# Reshaping a minibinder against a TfoX N-terminal domain protein

A phenylalanine on a loop of the target, held between two binder helices, was the landmark of this site. The target was a TfoX N-terminal domain-containing protein from Rhodobacterales, and its partner was a 65-residue minibinder with three helices. All structures and binding effects described here were predicted by computation, and none was measured.

Target sequence: MAVDPDFLDHVLDLFSGLGALRTGRMFSGVGIYAEEGAMFAMISGSGAVLMKSDDSTEAAYVAAGSTPFSYERKTGTREVRSLMSLPESALDDPEEAMAWARISLAPARVAAAEKRQAKARAKARTSKATTDAPPPKARRKAPAKASRKPPG

Starting binder: PPPPPSSPAARRRIRRRARRLFKRLVRYAKRKGSKIASFLAFITYFMILENPELALEILEDFLND

In silico complex, binder last:
């Protein structure tokens, strides 16, 4: 089931002190982005609010009673520790929610930087692979055959 | 202590494999109507660029079970 739009609006309001937020919907979830593409939170189709986390933030979340996103497999419960539940007390407390968002923004910014680097590397490799001829100058459609030696 | 990050070349190979498994996961989620698989597809879609090692781990764990 898709994320309830009234709940999404509530969650966005909780984090609105960060400034402009963007959302991205795909599949059954919604990602919540701060500036520079930093996805610091997401909402699952079941309505769970999950905060970006890494080794530097996990202990704070655990101390507040958060748990990692988990799912069941035949071999047992699996955890995704990079996604920690927003403490329930924060759902009704914008100041607490903002404090958690600021904590998660650090790993979100690191991840956004990695994403930008990966895209830049992929774009450079794709351009090289598709144009493995002598390099034309950047903004021309064809290699600069006519512009190299114009007769006048 | 966290494991050291993969090299750029290793990450590229991991992303390629993760993208192949991601497509399988999307197909599985649609065929089964699985909410869990659908959400896993959502998180791995974004994770492949930023943390390809974790994305691959999730994809292999779910699809190989």
């Amino acid at each position: 089931m898709a994320v309830d739009p009234d709940f999404l609006d509530h969650v966005l309001d909780l984090f609105s002190g960060l400034g402009a937020l963007r959302t991205g919907r795909m599949f059954s979830g919604v990602g919540i982005y701060a500036e520079e593409g930093a996805m610091f939170a997401m909402i699952s189709g079941s309505g769970a609010v999950l905060m970006k986390s890494d080794d530097s933030t996990e202990a704070a979340y655990v101390a507040a009673g958060s748990t990692p996103f988990s799912y069941e497999r035949k071999t047992g419960t699996r955890e995704v520790r990079s996604l920690m539940s927003l403490p329930e007390s924060a759902l009704d407390d914008p100041e607490e929610a903002m404090a958690w968002a600021r904590i998660s923004l650090a790993p979100a910014r690191v991840a956004a930087a990695e994403k930008r680097q990966a895209k830049a590397r992929a774009k450079a490799r794709t351009s090289k692979a598709t144009t493995d001829a002598p390099p034309p100058k950047a903004r021309r459609k064809a290699p600069a055959k006519a512009s190299r030696k114009p007769p006048g | 202590p966290p494991p050291p990050p993969s090299s750029p070349a290793a990450r590229r190979r991991i992303r390629r494999r993760a993208r192949r498994l991601f497509k399988r996961l999307v197909r599985y989620a649609k065929r089964k109507g699985s909410k869990i698989a659908s959400f896993l597809a959502f998180i791995t879609y974004f994770m492949i660029l930023e943390n390809p090692e974790l994305a691959l781990e999730i994809l292999e764990d779910f699809l190989n079970d």

That landmark, the target's Phe27, lay between binder helices 1 and 2. Helix 2 also crossed the target's strands near Met42, while helix 3 and the tail reached its Tyr71 and Arg73. Each step made two swaps in the current lead, the best binder so far, and they were carried forward only if the prediction improved.

## The strand surface and its edges

The first step changed isoleucine 36 to phenylalanine and phenylalanine 39 to leucine, both in helix 2. Ile36 had rested on the target's Tyr71, and Phe39 on its Met42, Ser44, Leu50 and Phe69. The modelled interface deteriorated sharply. Phe36 added a contact with the target's Phe69, but Leu39 touched only that residue, and the binder's Arg11 lost its salt bridge. Leucine may have been too small to replace the ring, although the swaps were not tested separately.

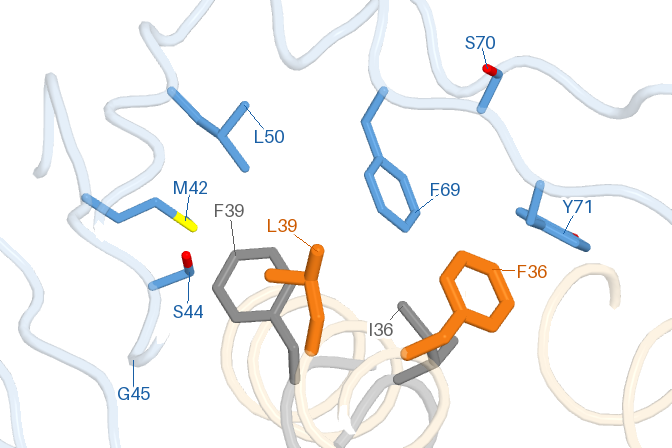
Isoleucine 36 to phenylalanine and phenylalanine 39 to leucine, with old side chains in gray, new ones in orange, and target residues including Phe69 and Tyr71 in blue. Each close-up shows one of several predicted models, with close polar atoms joined by dashes; the text follows the consensus of the predictions, so the two can differ.

In helix 1, the next step took arginine 12 to threonine and phenylalanine 22 to tryptophan. Arg12 had lain against the target's Arg125 despite their shared positive charge, and Phe22 against its Phe27. This variant was predicted to bind far worse. It could not be placed reliably, so no contacts explained the loss; any relief of repulsion was apparently outweighed.

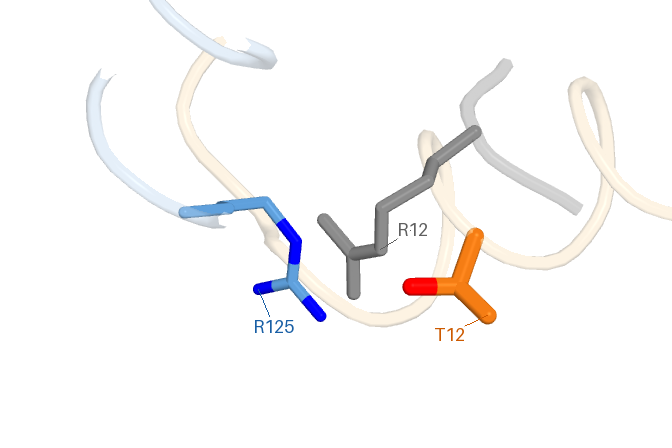
Arginine 12 to threonine near the target's Arg125, with the variant laid onto the earlier design's pose.

At the binder's other end came phenylalanine 62 to aspartate and aspartate 65 to isoleucine. Phe62 had leaned on the target's Tyr71 and Arg73, while Asp65 formed a salt bridge with that arginine and a hydrogen bond to the neighbouring Lys74 backbone. Predicted binding became much weaker, and no dependable arrangement emerged. Removing a packing ring and a charge pair together plausibly loosened this end.

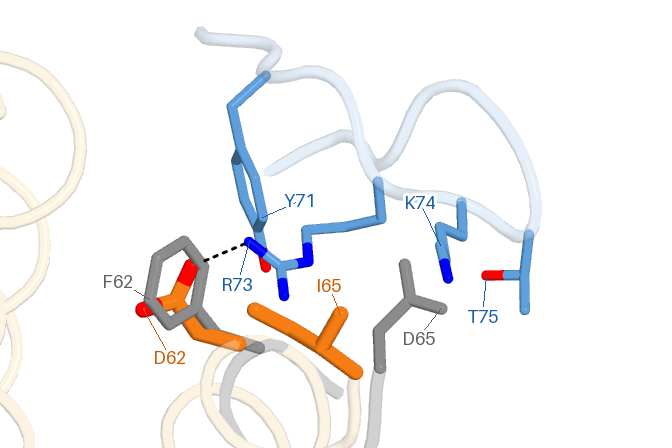
Phenylalanine 62 to aspartate and aspartate 65 to isoleucine beside the target's Tyr71, Arg73 and Lys74.

Another step paired phenylalanine 42 to tyrosine with phenylalanine 62 to methionine. In helix 2, Phe42 had nestled among the target's Met26, Phe27, Gly29, Val30 and Met42; Phe62 had covered its Tyr71 and Arg73. The pair was predicted to bind far more weakly, with its position uncertain. Tyrosine's hydroxyl may have lacked room or a partner in that nonpolar hollow, but losing the ring at 62 could also have been responsible.

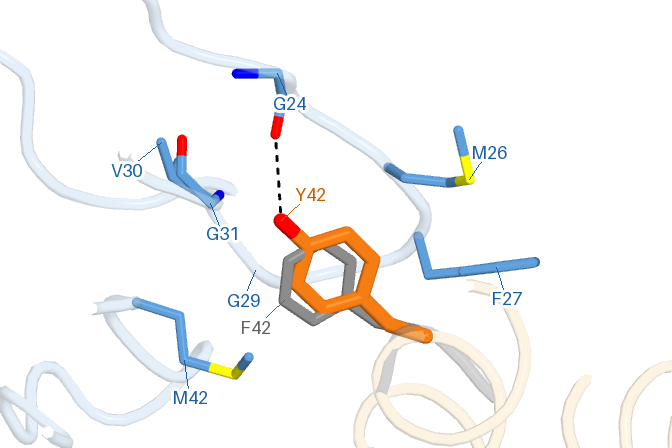
Phenylalanine 42 to tyrosine among the target's Met26, Phe27, Val30 and Met42.

Phenylalanine 39 to methionine was then tried with glutamate 50 to aspartate. Phe39 had spanned the patch around the target's Leu50, and Glu50, farther along helix 2, had paired with its Lys52. The modelled interface deteriorated. Asp50 kept the salt bridge and helix 3 gained contacts, but Met39 missed the target's Met42 and Leu50. As with leucine, a side chain lacking the broad ring seemed to cover too little.

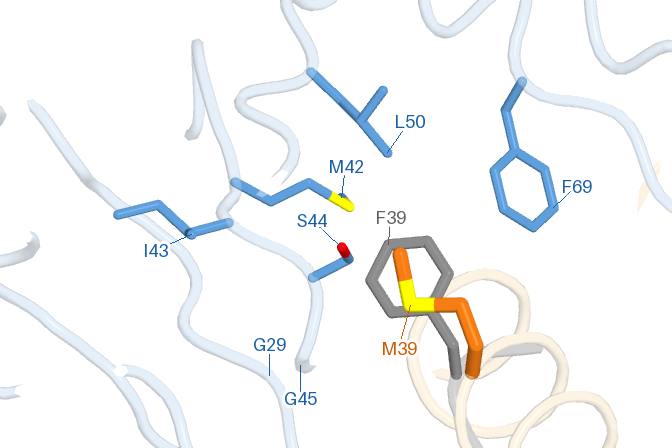
Phenylalanine 39 to methionine near the target's Met42, Ser44, Leu50 and Phe69.

## The charged rim and the nonpolar centre

On the rim, a step combined arginine 15 to glutamate with aspartate 65 to glutamate. Arg15 in helix 1 had only grazed the target's Ala118, whereas Asp65 had engaged its Arg73 and Lys74. Predicted binding was essentially unchanged, so neither swap was kept. Glu15 found no lasting partner, and Glu65 preserved the salt bridge but lost the backbone hydrogen bond. The binder's Arg11 also lost its salt bridge, suggesting some tolerance among these peripheral contacts.

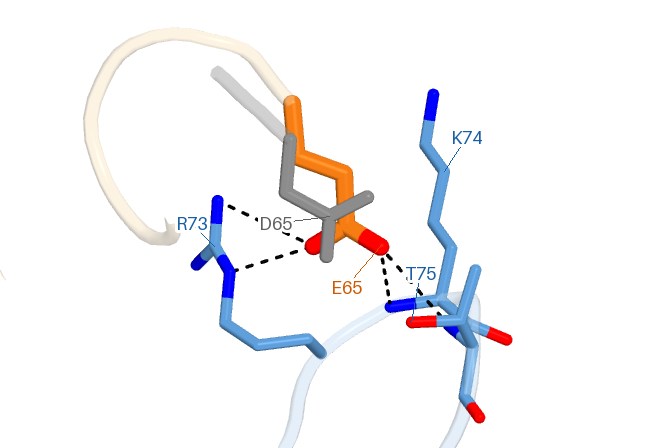
Aspartate 65 to glutamate beside the target's Arg73, Lys74 and Thr75.

Next came valine 26 to isoleucine in helix 1 and phenylalanine 46 to tryptophan in helix 2. The old residues had touched the target's Phe27 and Met39, respectively. The result was predicted to bind worse. Ile26 kept its contact, and Trp46 additionally reached the target's Met42, which the binder's Phe39 no longer touched. The larger ring may have redistributed the packing without improving it.

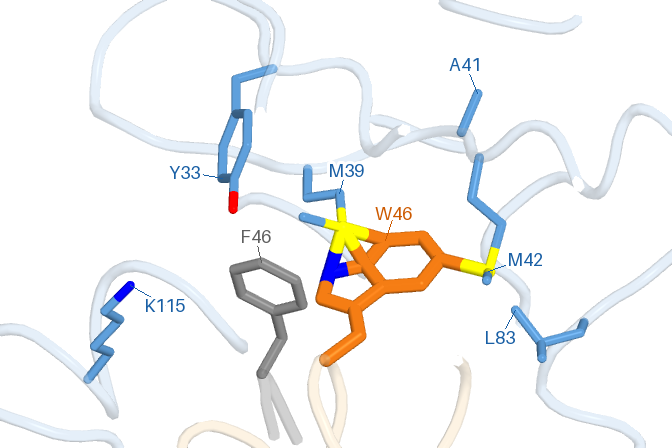
Phenylalanine 46 to tryptophan near the target's Tyr33, Met39 and Met42.

Proline 8 to leucine and phenylalanine 22 to tyrosine altered helix 1, where Pro8 had met the target's Arg121 and Phe22 its Phe27. The modelled interface held about level, and the starting design remained the current lead. Both new residues kept the same partners. Tyrosine retains a flat aromatic ring, which probably preserved the packing.

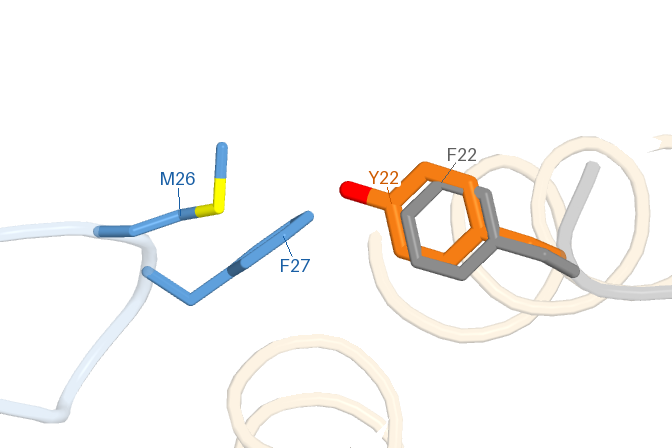
Phenylalanine 22 to tyrosine beside the target's Met26 and Phe27.

## Along helix 2

Adjacent positions changed together with phenylalanine 39 to glutamine and leucine 40 to tryptophan. Both had contacted the target's Phe69, and Leu40 also its Tyr71. Binding was predicted to be far weaker. The variant had no trustworthy placement, but a polar amide on a largely nonpolar patch and a bulky indole next door were each plausible causes.

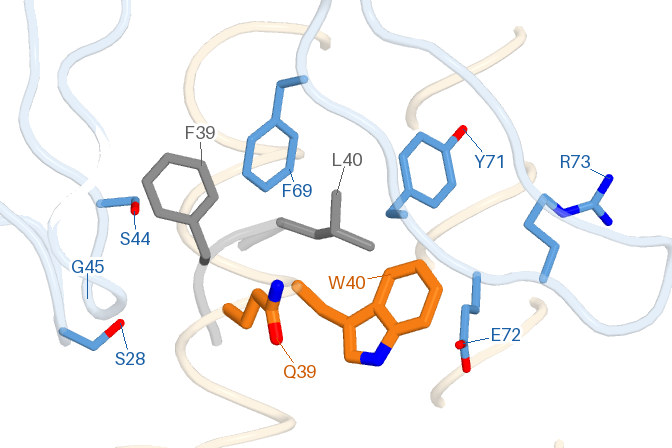
Phenylalanine 39 to glutamine and leucine 40 to tryptophan near the target's Ser44, Phe69 and Tyr71.

Leucine 40 to phenylalanine followed, alongside arginine 11 to histidine. Leu40 had sat against the target's Phe69 and Tyr71, and Arg11 had reached from helix 1 to pair with its Glu114. The modelled interface deteriorated greatly, leaving the binder's position unresolved. An aromatic ring may have crowded position 40, while histidine, shorter and mostly neutral, would be a poor substitute in a salt bridge.

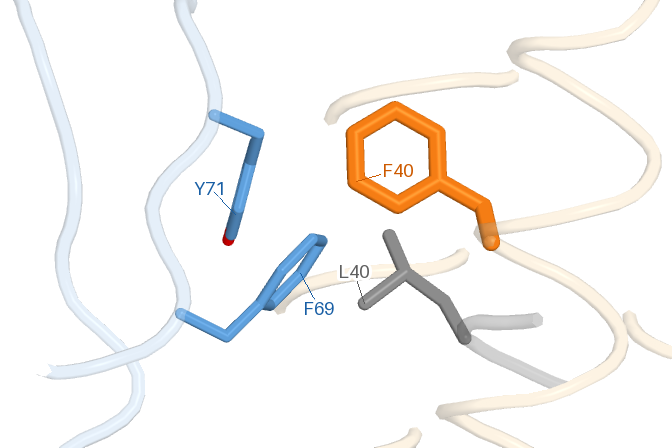
Leucine 40 to phenylalanine beside the target's Phe69 and Tyr71.

The next swaps were alanine 41 to serine and leucine 49 to phenylalanine. Ala41 had been tucked against the target's Phe27, and Leu49 had lain along its Lys115 and Lys119. This design was predicted to bind more weakly. The contacts stayed the same and did not explain why, though serine's polarity might have suited the aromatic neighbour less well.

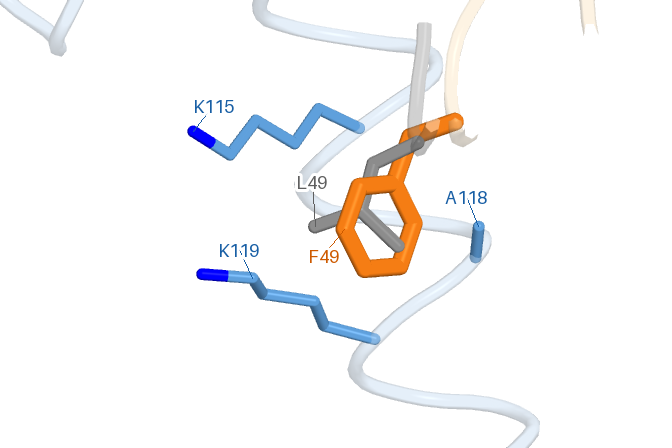
Leucine 49 to phenylalanine near the target's Lys115, Ala118 and Lys119.

Alanine 41 to glutamate was combined with tyrosine 45 to leucine, replacing residues that had touched the target's Phe27 and Met26, respectively. Predicted binding fell steeply, and no credible bound arrangement was found. Pushing a charge against the landmark ring was a likely cost, and leucine may also have covered the methionine less well.

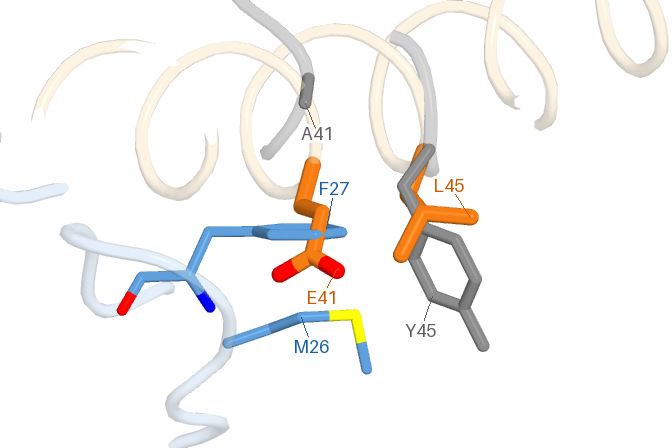
Alanine 41 to glutamate and tyrosine 45 to leucine near the target's Met26 and Phe27, with the variant laid onto the earlier design's pose.

Toward the helix's end, a step made the swaps leucine 49 to arginine and glutamate 50 to aspartate. Leu49 had contacted the target's Lys115 and Lys119, and Glu50 its Lys52 and Ala111. A large deterioration of the modelled interface followed. Arg49 brought positive charge close to the target's Lys115, and Asp50 touched that lysine but lost its salt bridge. Because Asp50 had kept the bridge earlier, repulsion from the arginine was a reasonable suspect.

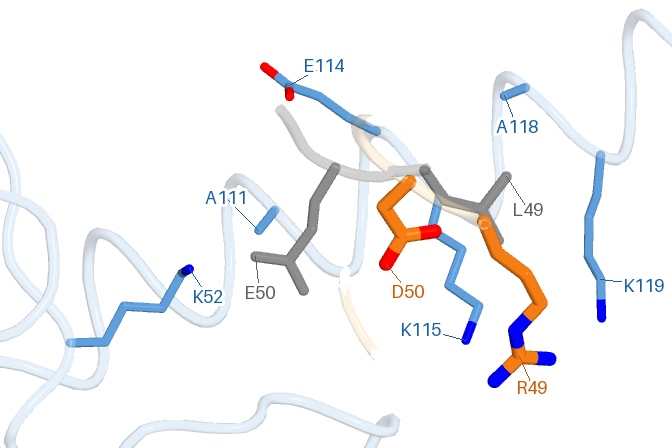
Leucine 49 to arginine and glutamate 50 to aspartate near the target's Lys52, Lys115 and Lys119.

## Around the target's Met26 and Met39

Tyrosine 45 to phenylalanine came with leucine 54 to glutamate. Tyr45 had rested on the target's Met26, while Leu54 in helix 3 had merely brushed its Ser82. The variant was predicted to bind better and became the current lead. Phe45 touched the target's Phe27 as well as Met26, and Glu54 hydrogen-bonded to its Ser82, although the binder's Phe39 slipped off the target's Met42. Either a less polar ring or the new hydrogen bond could have supplied the gain.

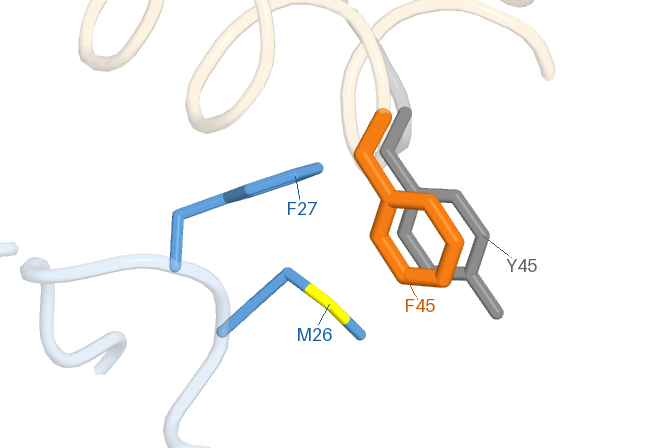
Tyrosine 45 to phenylalanine beside the target's Met26 and Phe27.

On that background, the next step took phenylalanine 46 to asparagine and leucine 63 to phenylalanine. Phe46 had lain against the target's Met26 and Met39; Leu63 in helix 3 had no consistent target partner. The modelled interface improved, and both swaps joined the current lead. Asn46 still touched the target's Met39 and hydrogen-bonded to its Tyr33, while the binder's Asp65 gained hydrogen bonds to the target's Thr75. A small amide seemed well matched to the tyrosine hydroxyl. Phe63 made no stable target contact, but an indirect contribution remained possible.

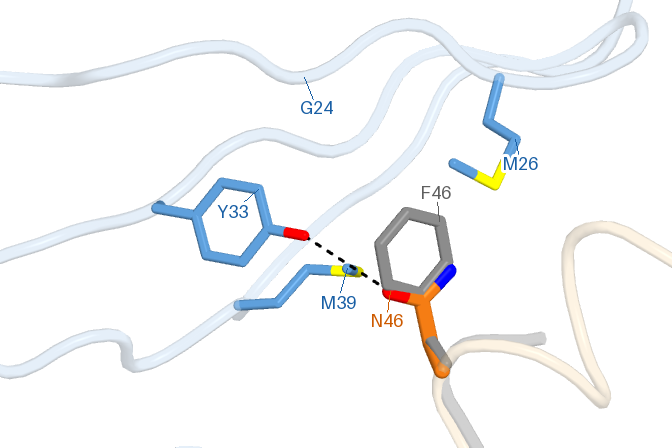
Phenylalanine 46 to asparagine near the target's Met26, Tyr33 and Met39.

## Where helices 2 and 3 meet the strands

Isoleucine 43 to valine and isoleucine 58 to threonine were tried next. Ile43 in helix 2 had contacted the target's Phe69 and Leu83, and Ile58 in helix 3 its Val80. Compared with the current lead, the variant was predicted to bind much worse, and its placement was unreliable. Both swaps removed nonpolar bulk, perhaps leaving gaps against the target.

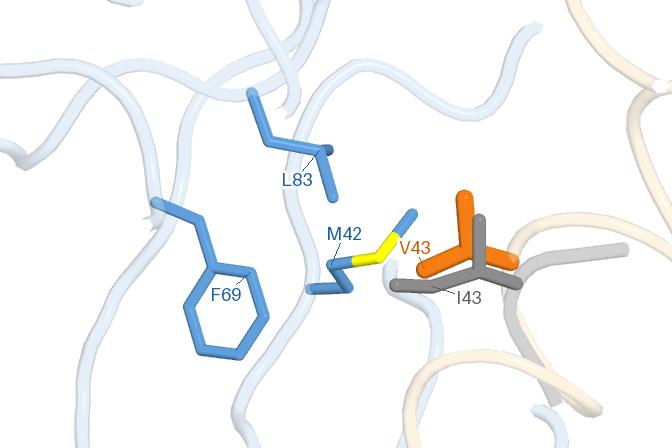
Isoleucine 43 to valine near the target's Met42, Phe69 and Leu83.

Another step joined leucine 40 to methionine with phenylalanine 42 to tryptophan. In the current lead, Leu40 had touched the target's Tyr71, and Phe42 had filled the hollow beside its Phe27. The modelled interface deteriorated severely. Met40 kept its partner, but Trp42 exchanged the target's Val30 for Gly31, and the binder's Phe22 lost touch with the landmark ring. The larger indole may have disturbed the fit around that loop.

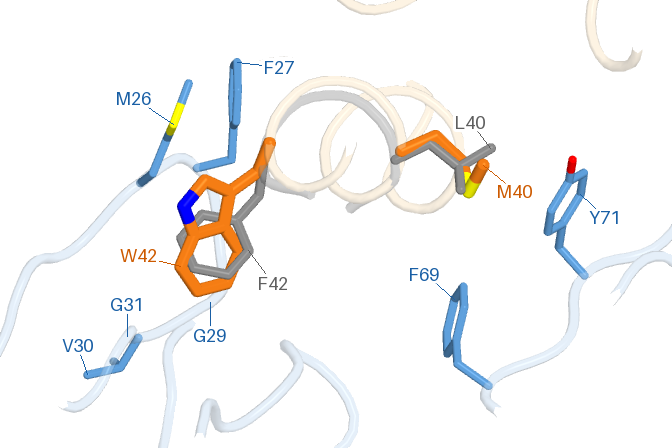
Leucine 40 to methionine and phenylalanine 42 to tryptophan with the target's Phe27, Val30, Gly31 and Tyr71.

In helix 3, glutamate 54 to alanine accompanied isoleucine 58 to lysine. Glu54 had hydrogen-bonded to the target's Ser82, and Ile58 had covered its Val80. Far weaker binding was predicted. Ala54 had no lasting contact, and Lys58 traded nonpolar packing for a hydrogen bond to the target's Glu79 backbone. The binder's Pro8, Arg15 and Asn46 also lost interactions, suggesting that the disturbance spread across the interface.

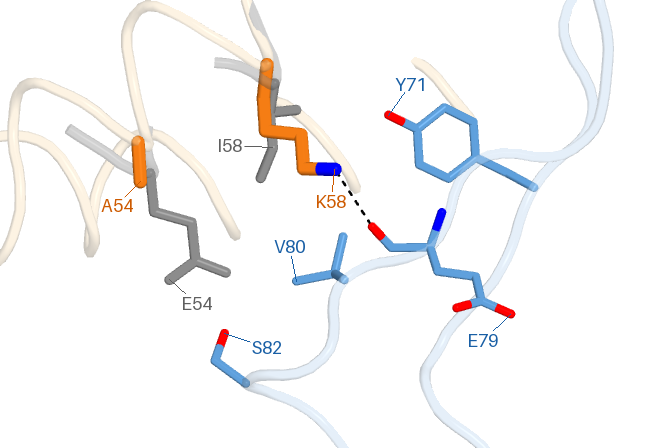
Glutamate 54 to alanine and isoleucine 58 to lysine near the target's Glu79, Val80 and Ser82.

Phenylalanine 42 to leucine and phenylalanine 62 to isoleucine replaced the rings beside the target's Phe27 and Arg73, respectively. This design was predicted to bind far worse. Leu42 no longer reached the target's Val30, and Ile62 only skimmed its Tyr71 and Arg73. The binder's Asp61 gained a salt bridge, but its Asn46 and Asp65 lost hydrogen bonds. Smaller, branched side chains probably could not reproduce the rings' broad surfaces.

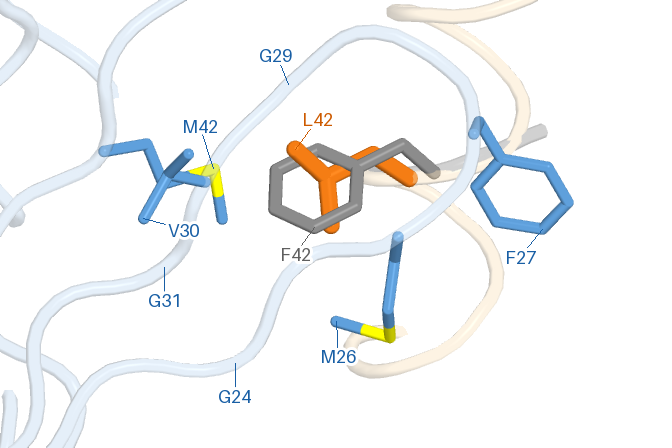
Phenylalanine 42 to leucine among the target's Met26, Phe27, Val30 and Met42.

## The whole interface

The best design carried tyrosine 45 to phenylalanine, phenylalanine 46 to asparagine, leucine 54 to glutamate and leucine 63 to phenylalanine. It was predicted to bind far better than the starting binder, and its interface was modelled with confidence.

Final binder: PPPPPSSPAARRRIRRRARRLFKRLVRYAKRKGSKIASFLAFITFNMILENPEEALEILEDFFND

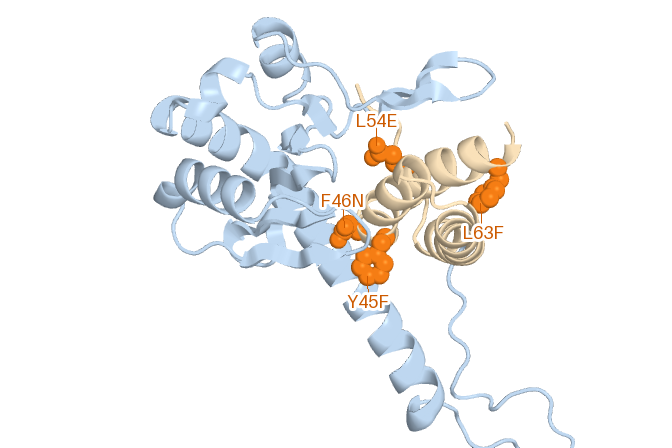
The whole final complex, with the target in pale blue, the binder in pale orange and the side chains that differ from the start as orange spheres.

Because swaps came in pairs, preferences at single positions remained inferences. The predictions favored a closely fitted nonpolar core on helix 2, with phenylalanine at binder positions 39, 42 and 45, a small alanine at 41, and aliphatic Leu40 and Ile43. An aromatic ring at binder position 22 flanked the target's Phe27, while the binder's Ile58 and Phe62 covered the target's Val80 and Arg73.

Around that core, the predictions favored polar groups with specific partners: the binder's Asn46 and Glu54 for the target's Tyr33 and Ser82, acidic side chains at 50 and 65 for its Lys52 and Arg73, and helix 1 arginines near its Glu114. They disfavored designs that removed the rings at 39, 42 or 62, enlarged 40 or 42, trimmed the isoleucines at 43 and 58, made 41 or 58 polar, or placed a positive charge at 49 beside the target's lysines.